# Editing a minibinder against an ABC transporter ATPase

The starting design is a helical, 65-residue minibinder set against the ATPase component of a bacterial ABC-type multidrug transport system. Every structure and binding effect here is computed, not measured.

Target: MNVVVEAQDLIKDYNGFRAVNGVSFSVAQGEIFGLLGPNGAGKTTTILMLLGMSEPTSGVVRICGYDPTKEPLKVKRITGYLPENVGFYEDLTAKENLLYLAKLNGIKEDVALKKIDEVLATVGLLDVRDKLVGTYSKGMRQRLGLASVLIKDPKLVILDEPTTGIDPEGTEQVLDLIRRMSREMGVSILLSSHLLYQVQQVCDRVGIMFKGKMVAQGSIEDIGRQVLGEREGVMKLTYSFINEEALKKLDGIEGITEKRIANNTIIVKFDETRKLDIVREVVMRGFLPIEVKGKEYSLEEIYIRYFREG

Starting design: MTAEELLEKVKAFVLIQGIMIELLLKDPELFDEAIEFEYKMNGMYGNKKAYDFFKKKMKEWLKEQ

Computed backbone of the complex, before any changes:
Amino acid sequence: MNVVVEAQDLIKDYNGFRAVNGVSFSVAQGEIFGLLGPNGAGKTTTILMLLGMSEPTSGVVRICGYDPTKEPLKVKRITGYLPENVGFYEDLTAKENLLYLAKLNGIKEDVALKKIDEVLATVGLLDVRDKLVGTYSKGMRQRLGLASVLIKDPKLVILDEPTTGIDPEGTEQVLDLIRRMSREMGVSILLSSHLLYQVQQVCDRVGIMFKGKMVAQGSIEDIGRQVLGEREGVMKLTYSFINEEALKKLDGIEGITEKRIANNTIIVKFDETRKLDIVREVVMRGFLPIEVKGKEYSLEEIYIRYFREG
Amino acid sequence: MTAEELLEKVKAFVLIQGIMIELLLKDPELFDEAIEFEYKMNGMYGNKKAYDFFKKKMKEWLKEQ
């Protein structure tokens, strides 16, 4: 209902090259929205227009109702931005780095010191607050980056490639923090990524960008249904024990187009319009699974469909 | 690092971090502290001409924002 980011028909030209070509999307309050696509698809250019750091050639941007071109300080006051390659002063502690940023944002020292402990606790760095940032791993520096954007209590956080170059354990910690910022702190989040699995784990909705255009957007389920097959159903029937002979128990059921076994699971592809008839027939034959799972869309499948040619 | 390179780096820092430009313009002591901090922490030492250039250009740039 409440929209924090509104982008309408954004276009950005650079000397005859159209980097962003009619991009429209919105981010709701408390939502995690992902800009997904290869490098060069227009993700960073779009982010810079949202921040007021690049003026759109045409189109409209509103951040909590403010136009970032006309009212950039109002937008910056309520927005936190973490670029892909943010640096800290490595010869200072985490506490010293954050205190400097708090001071430059007009936060009085006594309030800042309490706030710093809160954000460091949030990102799991409180116990190392007095260690030099130069001793931090890349994953720890990224979590410090998240703490730094949180210090001013933003309504919107924009994250540019927030997990790039981080080991798997550090990546999971960053993704978990992103989820908590939205779910527990109510922060609205826009993140960019080319890493499909990670986007799928944390984003509520995504916009798939290619060559300056947003070619699809919505929840992963919505996009999957539109792209990969609204007429093809998939059903996973898990049993205590089955073998290849168990497939014969599904022979002759109208609507089934493919069936195969993987471990103790039969994977059934079927005409979605016949779903209830198929389920009824499985039940009537007495071949009852211990678990039934429906179709699960993956961003990898969607991405391949859009980018197969090129 | 040259003073020109430092200038561009700190401009980017101000924009990216959403630093309160109005506050820096209104509080000359805070401005002086931030300028000295950025100069020293980026390894710039003892070059008064470079420091004066950096400080002057930063103040001019802030007023243009």
């Amino acid at each position: 209902m409440n929209v924090v980011v509104e982008a309408q028909d954004l276009i950005k030209d650079y000397n005859g090259f159209r980097a962003v070509n009619g991009v429209s999307f919105s981010v709701a309050q408390g939502e995690i929205f992902g800009l997904l696509g290869p490098n060069g698809a227009g993700k960073t250019t779009t982010i810079l227009m949202l921040l007021g750091m690049s003026e759109p050639t045409s189109g409209v941007v509103r951040i909590c109702g403010y136009d970032p071109t006309k009212e950039p300080l109002k937008v910056k006051r309520i927005t936190g931005y973490l670029p892909e390659n943010v640096g800290f002063y490595e010869d200072l502690t985490a506490k010293e780095n954050l205190l400097y940023l708090a001071k430059l944002n007009g936060i009085k020292e006594d309030v800042a010191l309490k706030k710093i402990d809160e954000v460091l606790a949030t990102v799991g760095l409180l116990d190392v607050r007095d260690k030099l940032v130069g001793t931090y791993s890349k994953g720890m520096r990224q979590r410090l980056g998240l703490a730094s954007v949180l210090i001013k209590d933003p309504k919107l956080v924009i994250l540019d490639e927030p997990t790039t170059g981080i080991d798997p354990e550090g990546t999971e910690q960053v993704l978990d923090l992103i989820r908590r910022m939205s779910r527990e702190m109510g922060v609205s989040i826009l993140l960019s990524s080319h890493l499909l699995y990670q986007v799928q784990q944390v984003c509520d909705r995504v916009g798939i960008m290619f060559k300056g255009k947003m070619v699809a957007q919505g929840s992963i389920e919505d996009i999957g249904r539109q792209v990969l097959g609204e007429r093809e159903g998939v059903m996973k029937l898990t049993y205590s024990f089955i073998n290849e002979e168990a497939l014969k128990k599904l022979d002759g059921i109208e609507g089934i187009t493919e069936k195969r076994i993987a471990n103790n699971t039969i994977i059934v592809k079927f005409d979605e319009t016949r779903k209830l008839d198929i389920v009824r027939e499985v039940v009537m034959r007495g071949f009852l699974p211990i678990e039934v799972k429906g179709k699960e869309y993956s961003l990898e499948e969607i991405y391949i469909r859009y980018f197969r040619e090129g | 690092m040259t003073a020109e390179e430092l200038l561009e780096k700190v401009k980017a820092f101000v924009l990216i971090q959403g630093i309160m430009i109005e506050l820096l313009l209104k509080d000359p002591e805070l401005f002086d502290e931030a300028i000295e901090f950025e100069y020293k922490m980026n390894g710039m030492y003892g070059n008064k001409k470079a420091y004066d250039f950096f400080k002057k250009k930063m103040k001019e740039w802030l007023k243009e924002q």

From the binder's first helix, F13 rests on target Y100, L101 and L104, while I16 meets target Y81 and P83. The following loop reaches target R77, L104 and N105. The third helix lays F37 and M41 against target Y89 and L92, with polar contacts from E33 and E38. All edits are to the binder.

## The loop and the third helix

What does M20N do to the interaction with the target?

Prediction: It tightens the interaction. M20 lies against target R77 and N105; the smaller asparagine keeps N105 and adds a backbone hydrogen bond to it. Binder E22 also gains a salt bridge with target R77, perhaps using the vacated space, and binder L15 meets target K76. This mutant becomes the running best.

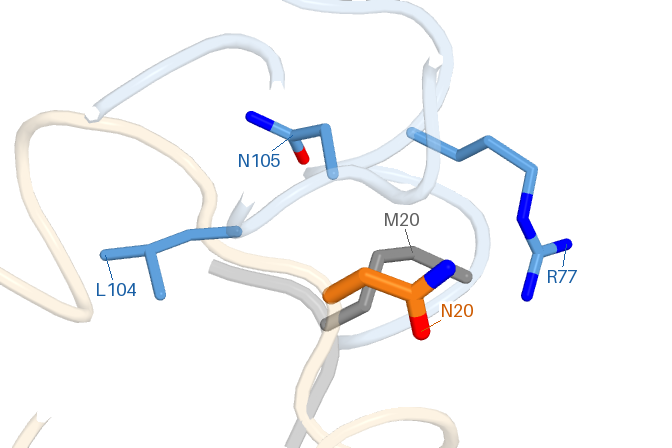
M20N beside target R77, L104 and N105, with the old side chain gray, the new one orange and target residues blue. These views use one predicted model apiece and draw its polar contacts as dashes; the description keeps to bonds found in a majority of the models.

Is the F37W + E38Y mutant expected to bind the target more strongly?

Prediction: No, it appears to bind far more weakly. Both original residues contact target Y89 and Y100, and the mutant has no reliable pose. Two larger rings may crowd those tyrosines, though neither edit can be blamed separately here.

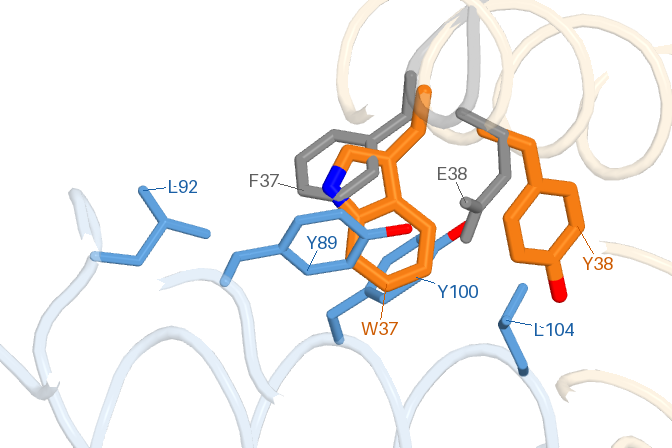
F37W + E38Y laid onto the earlier design's pose, with target Y89, L92, Y100 and L104.

Is A34F a gain or a loss for binding?

Prediction: Seemingly a gain. Alanine only grazes target Y100 and L104, whereas phenylalanine settles against L104, probably filling a hydrophobic gap. Binder N20 also gains a backbone-to-backbone hydrogen bond with that leucine. A34F is carried forward.

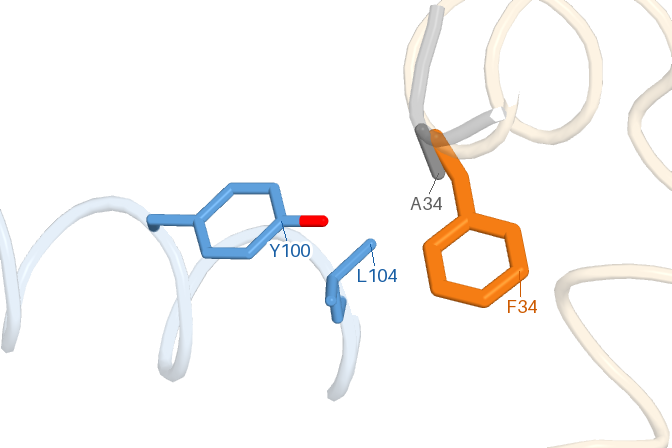
A34F with target Y100 and L104.

Would N47D leave the design binding any differently from the running best?

Prediction: No, essentially no differently. Neither residue makes lasting target contact from this later loop. Binder I21 and E22 lose their respective contacts with target L73 and R77, at no evident cost. The edit is not kept.

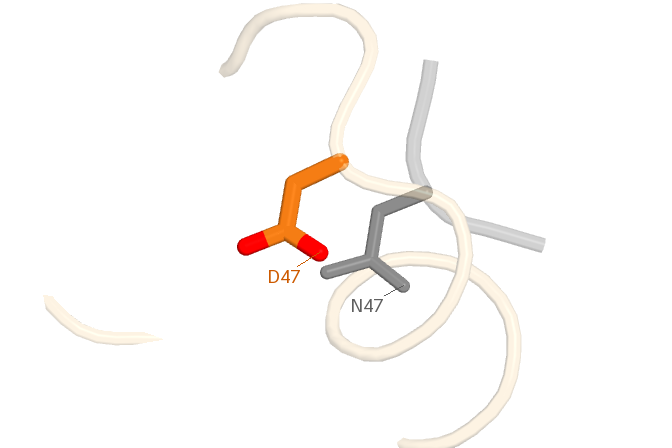
N47D, with no target residue close enough to draw.

What does E38P do to the interaction?

Prediction: It loosens it greatly. Proline still touches target Y89 and Y100 but cannot make glutamate's hydrogen bonds to them, and it may distort the helix. Binder N20 loses its hold on target L104 and N105, although binder F34 gains a backbone hydrogen bond to target Y100.

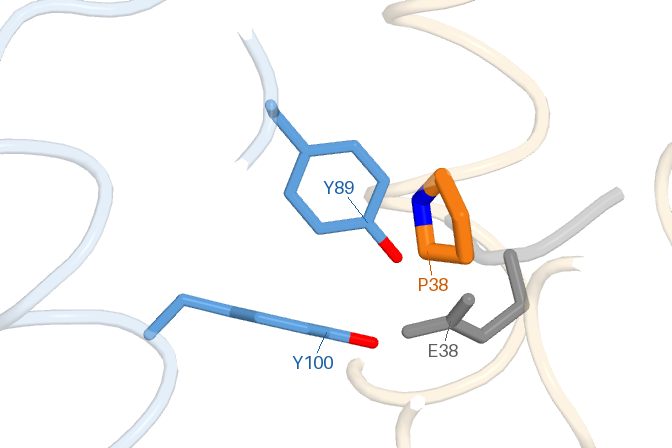
E38P with target Y89 and Y100.

Is the E38I mutant predicted to bind more strongly?

Prediction: No, far more weakly, and it cannot be placed with confidence. Isoleucine suits a helix better than proline, so the shared problem is plausibly the loss of a carboxylate that accepts hydrogen bonds from target Y89 and Y100.

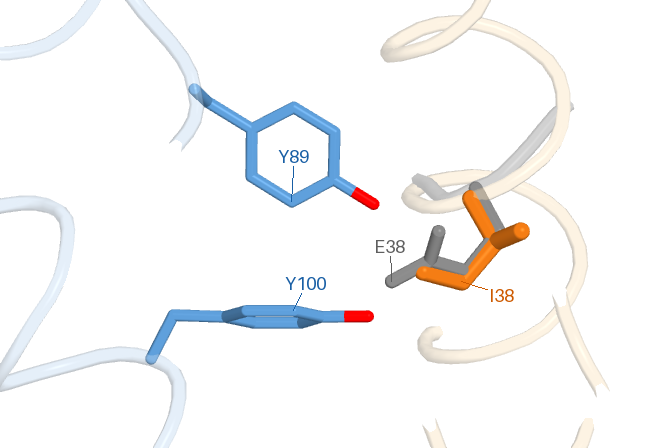
E38I laid onto the earlier design's pose, with target Y89 and Y100.

Would you call F37W alone a gain or a loss?

Prediction: Seemingly a loss. Tryptophan touches target Y89, L92 and Y100 just as phenylalanine does, so the contacts do not explain the result. The larger ring may simply fit less well.

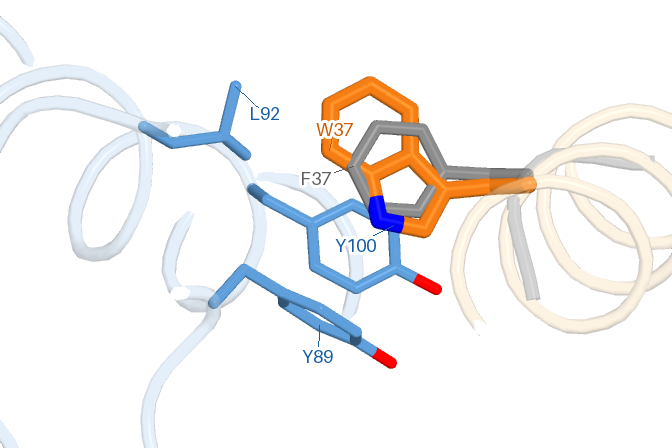
F37W with target Y89, L92 and Y100.

Would N20D + F37W bind any differently from the running best?

Prediction: Yes, more weakly. D20 keeps the contacts with target N105 but loses the backbone bond to L104, and W37 gives up target Y89. Since F37W is unfavorable alone, the aspartate's share is uncertain.

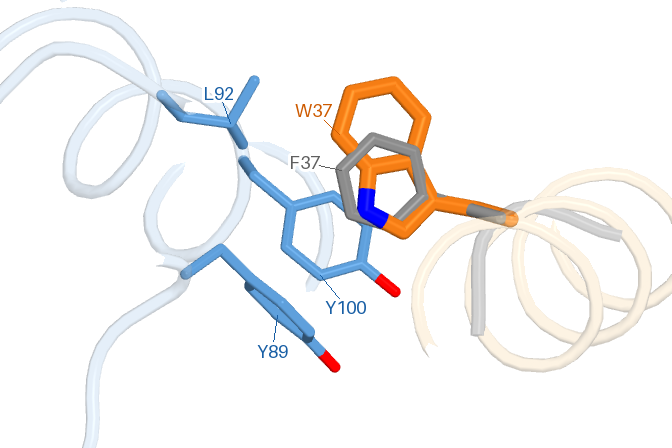
The F37W edit of this pair, with target Y89, L92 and Y100.

## The first helix and its neighbors

What does A12D + Q17R do to the interaction?

Prediction: It tightens it. Q17 rests on target L101; the longer arginine keeps that contact, lies against F88, and hydrogen-bonds to S148 and the G87 backbone. Binder N20 loses its bond to target N105. Position 12 has no steady contact before or after, which suggests arginine is responsible, but no mutant separates the edits. Both join the running best.

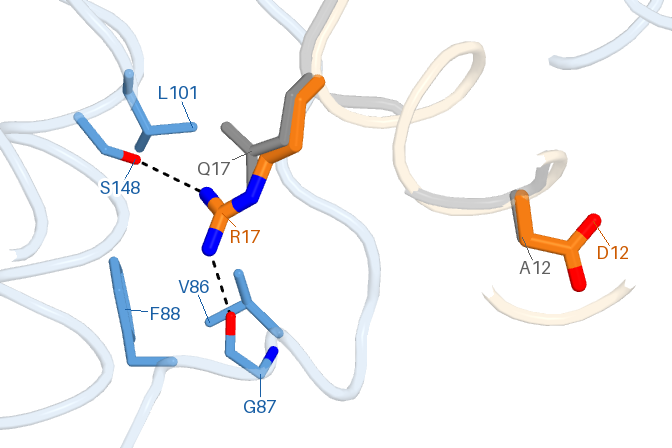
A12D + Q17R with target V86, G87, F88, L101 and S148.

Is the L15P + N20S mutant expected to bind more strongly?

Prediction: No, it appears much weaker, with no dependable pose. In the running best, L15 touches target M53 and N20 engages target L104 and N105. Proline may break the first helix, though serine could also contribute.

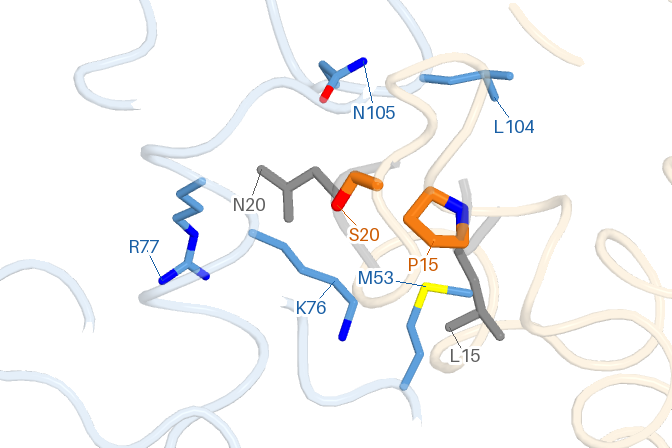
L15P + N20S with target M53, K76, R77, L104 and N105.

Is F13L + F37D a gain or a loss for binding?

Prediction: Seemingly a loss. L13 loses the ring's contacts with target Y100, L101 and L104. D37 keeps target Y100 and forms a salt bridge with K103, but leaves Y89 and L92. Binder M41 shifts from target L92 to Y100, and binder L30 loses target L104. The new charge pair apparently cannot repay the lost hydrophobic packing.

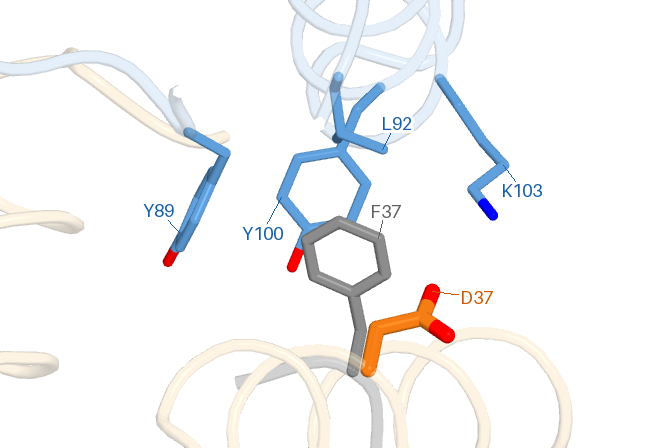
The F37D edit of this pair, with target Y89, L92, Y100 and K103.

Would F13Y + N42D bind any differently from the running best?

Prediction: Yes, far more weakly, and no convincing pose emerges. Tyrosine may push a hydroxyl into the hydrophobic patch under F13, while aspartate adds charge where N42 only brushes target Y89. Either could be responsible.

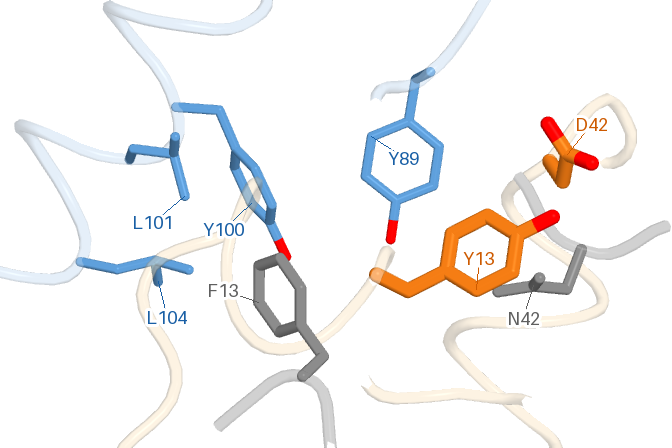
F13Y + N42D laid onto the earlier design's pose, with target Y89, Y100, L101 and L104.

What does L15A do to the interaction?

Prediction: Nothing notable; the interaction holds. Leucine packs against target M53, while alanine merely skims M53 and K76, so that packing seems dispensable. The running best keeps leucine.

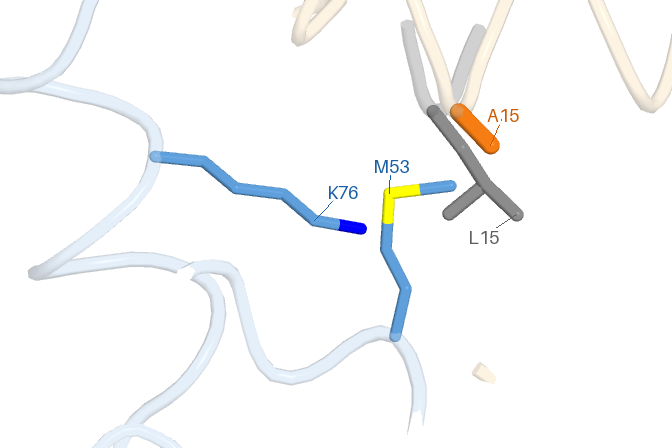
L15A with target M53 and K76.

## Around the target's lysines and arginine

Is the I19R mutant predicted to bind more strongly?

Prediction: No, far more weakly. Isoleucine covers target L104; arginine instead lies against target K76 and near K152, whose like charge probably repels it. Binder L15, I21 and E22 also lose their respective contacts with target M53, L73 and R77.

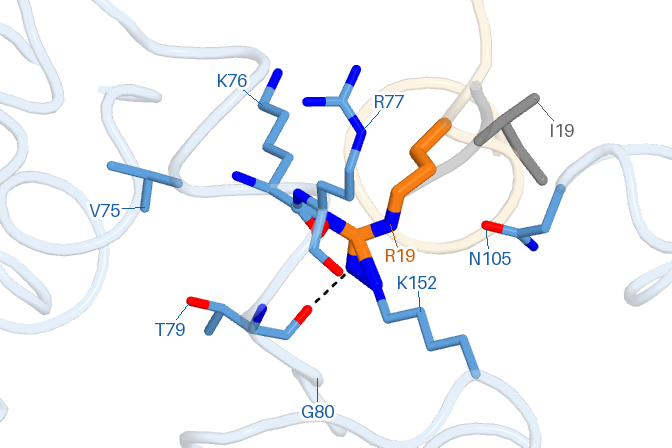
I19R with target residues including K76, R77, N105 and K152.

Would you call E33Q a gain or a loss?

Prediction: Seemingly neither; a wash. The salt bridge with target K103 fades to a glancing contact, and binder L30 loses target L104. Neither seems essential, perhaps because water competes for the charges and other residues cover the leucine. The edit is not kept.

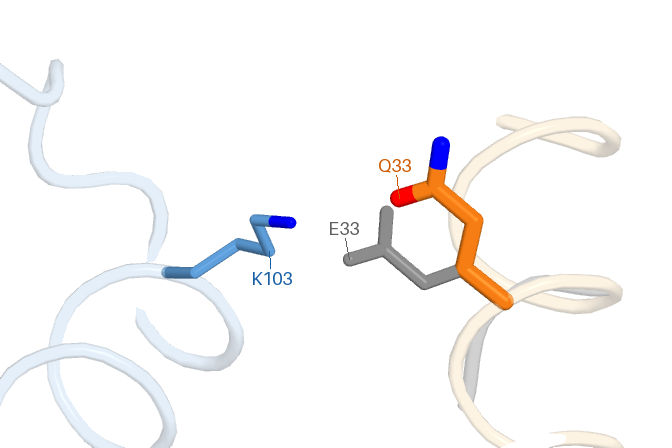
E33Q with target K103.

Would L15D + E22Y bind any differently from the running best?

Prediction: Yes, far more weakly. D15 retains target M53 and gains a salt bridge with K76. Y22 retains target L73 but loses the bridge with R77, and binder R17 slips off target F88. The R77 bridge also disappears harmlessly with N47D, so its loss alone is an unlikely explanation, and neither edit is isolated.

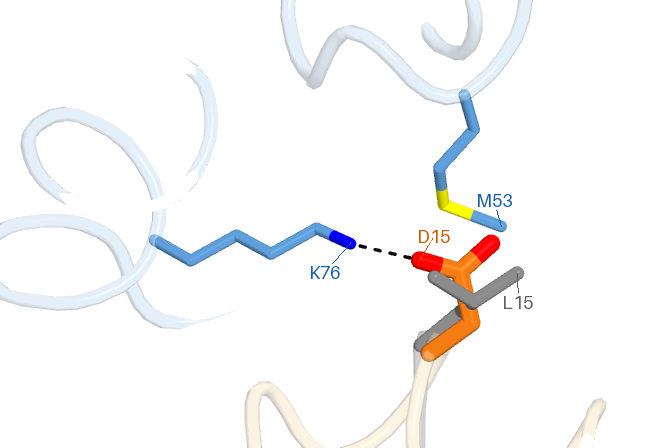
The L15D edit of this pair, with target M53 and K76.

What does L23Y do to the interaction?

Prediction: It loosens it. Leucine lightly touches target K103 through G106, whereas tyrosine presses against N105 and G106. Binder N20 loses its backbone bond with target L104, suggesting that the added bulk displaces the loop.

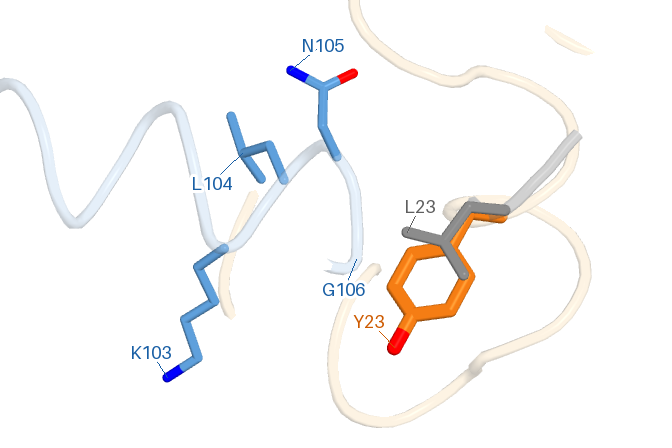
L23Y with target K103, L104, N105 and G106.

## The whole interface

The overall best design carries A12D + Q17R + M20N + A34F. It is predicted to bind far better than the start, with a confidently modelled interface.

Final design: MTAEELLEKVKDFVLIRGINIELLLKDPELFDEFIEFEYKMNGMYGNKKAYDFFKKKMKEWLKEQ

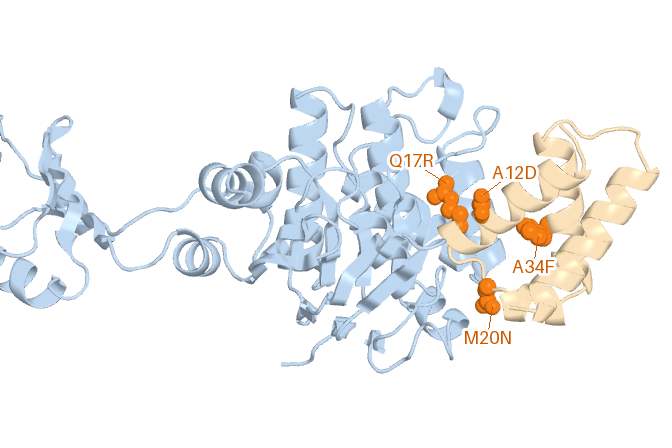
The final complex, with the target pale blue, the binder pale orange and side chains that differ from the start as orange spheres.

The predictions favor hydrophobic cover for target Y89, L92, Y100, L101 and L104, with phenylalanine at binder positions 13, 34 and 37 and isoleucine at 19. Binder I16 and M41 also pack against the target but are untested. Among polar residues, they favor glutamate at 38 for the target tyrosines, asparagine at 20 beside target L104 and N105, and arginine at 17, tested only alongside D12, reaching target G87 and S148.

Binder positions 15, 33 and 47 tolerate alanine, glutamine and aspartate, respectively. The predictions disfavor replacing E38, adding bulk at 23 or 37, placing positive charge at 19 near target K152, and putting proline in the contacting helices. They also weigh against trading aromatic packing for a salt bridge.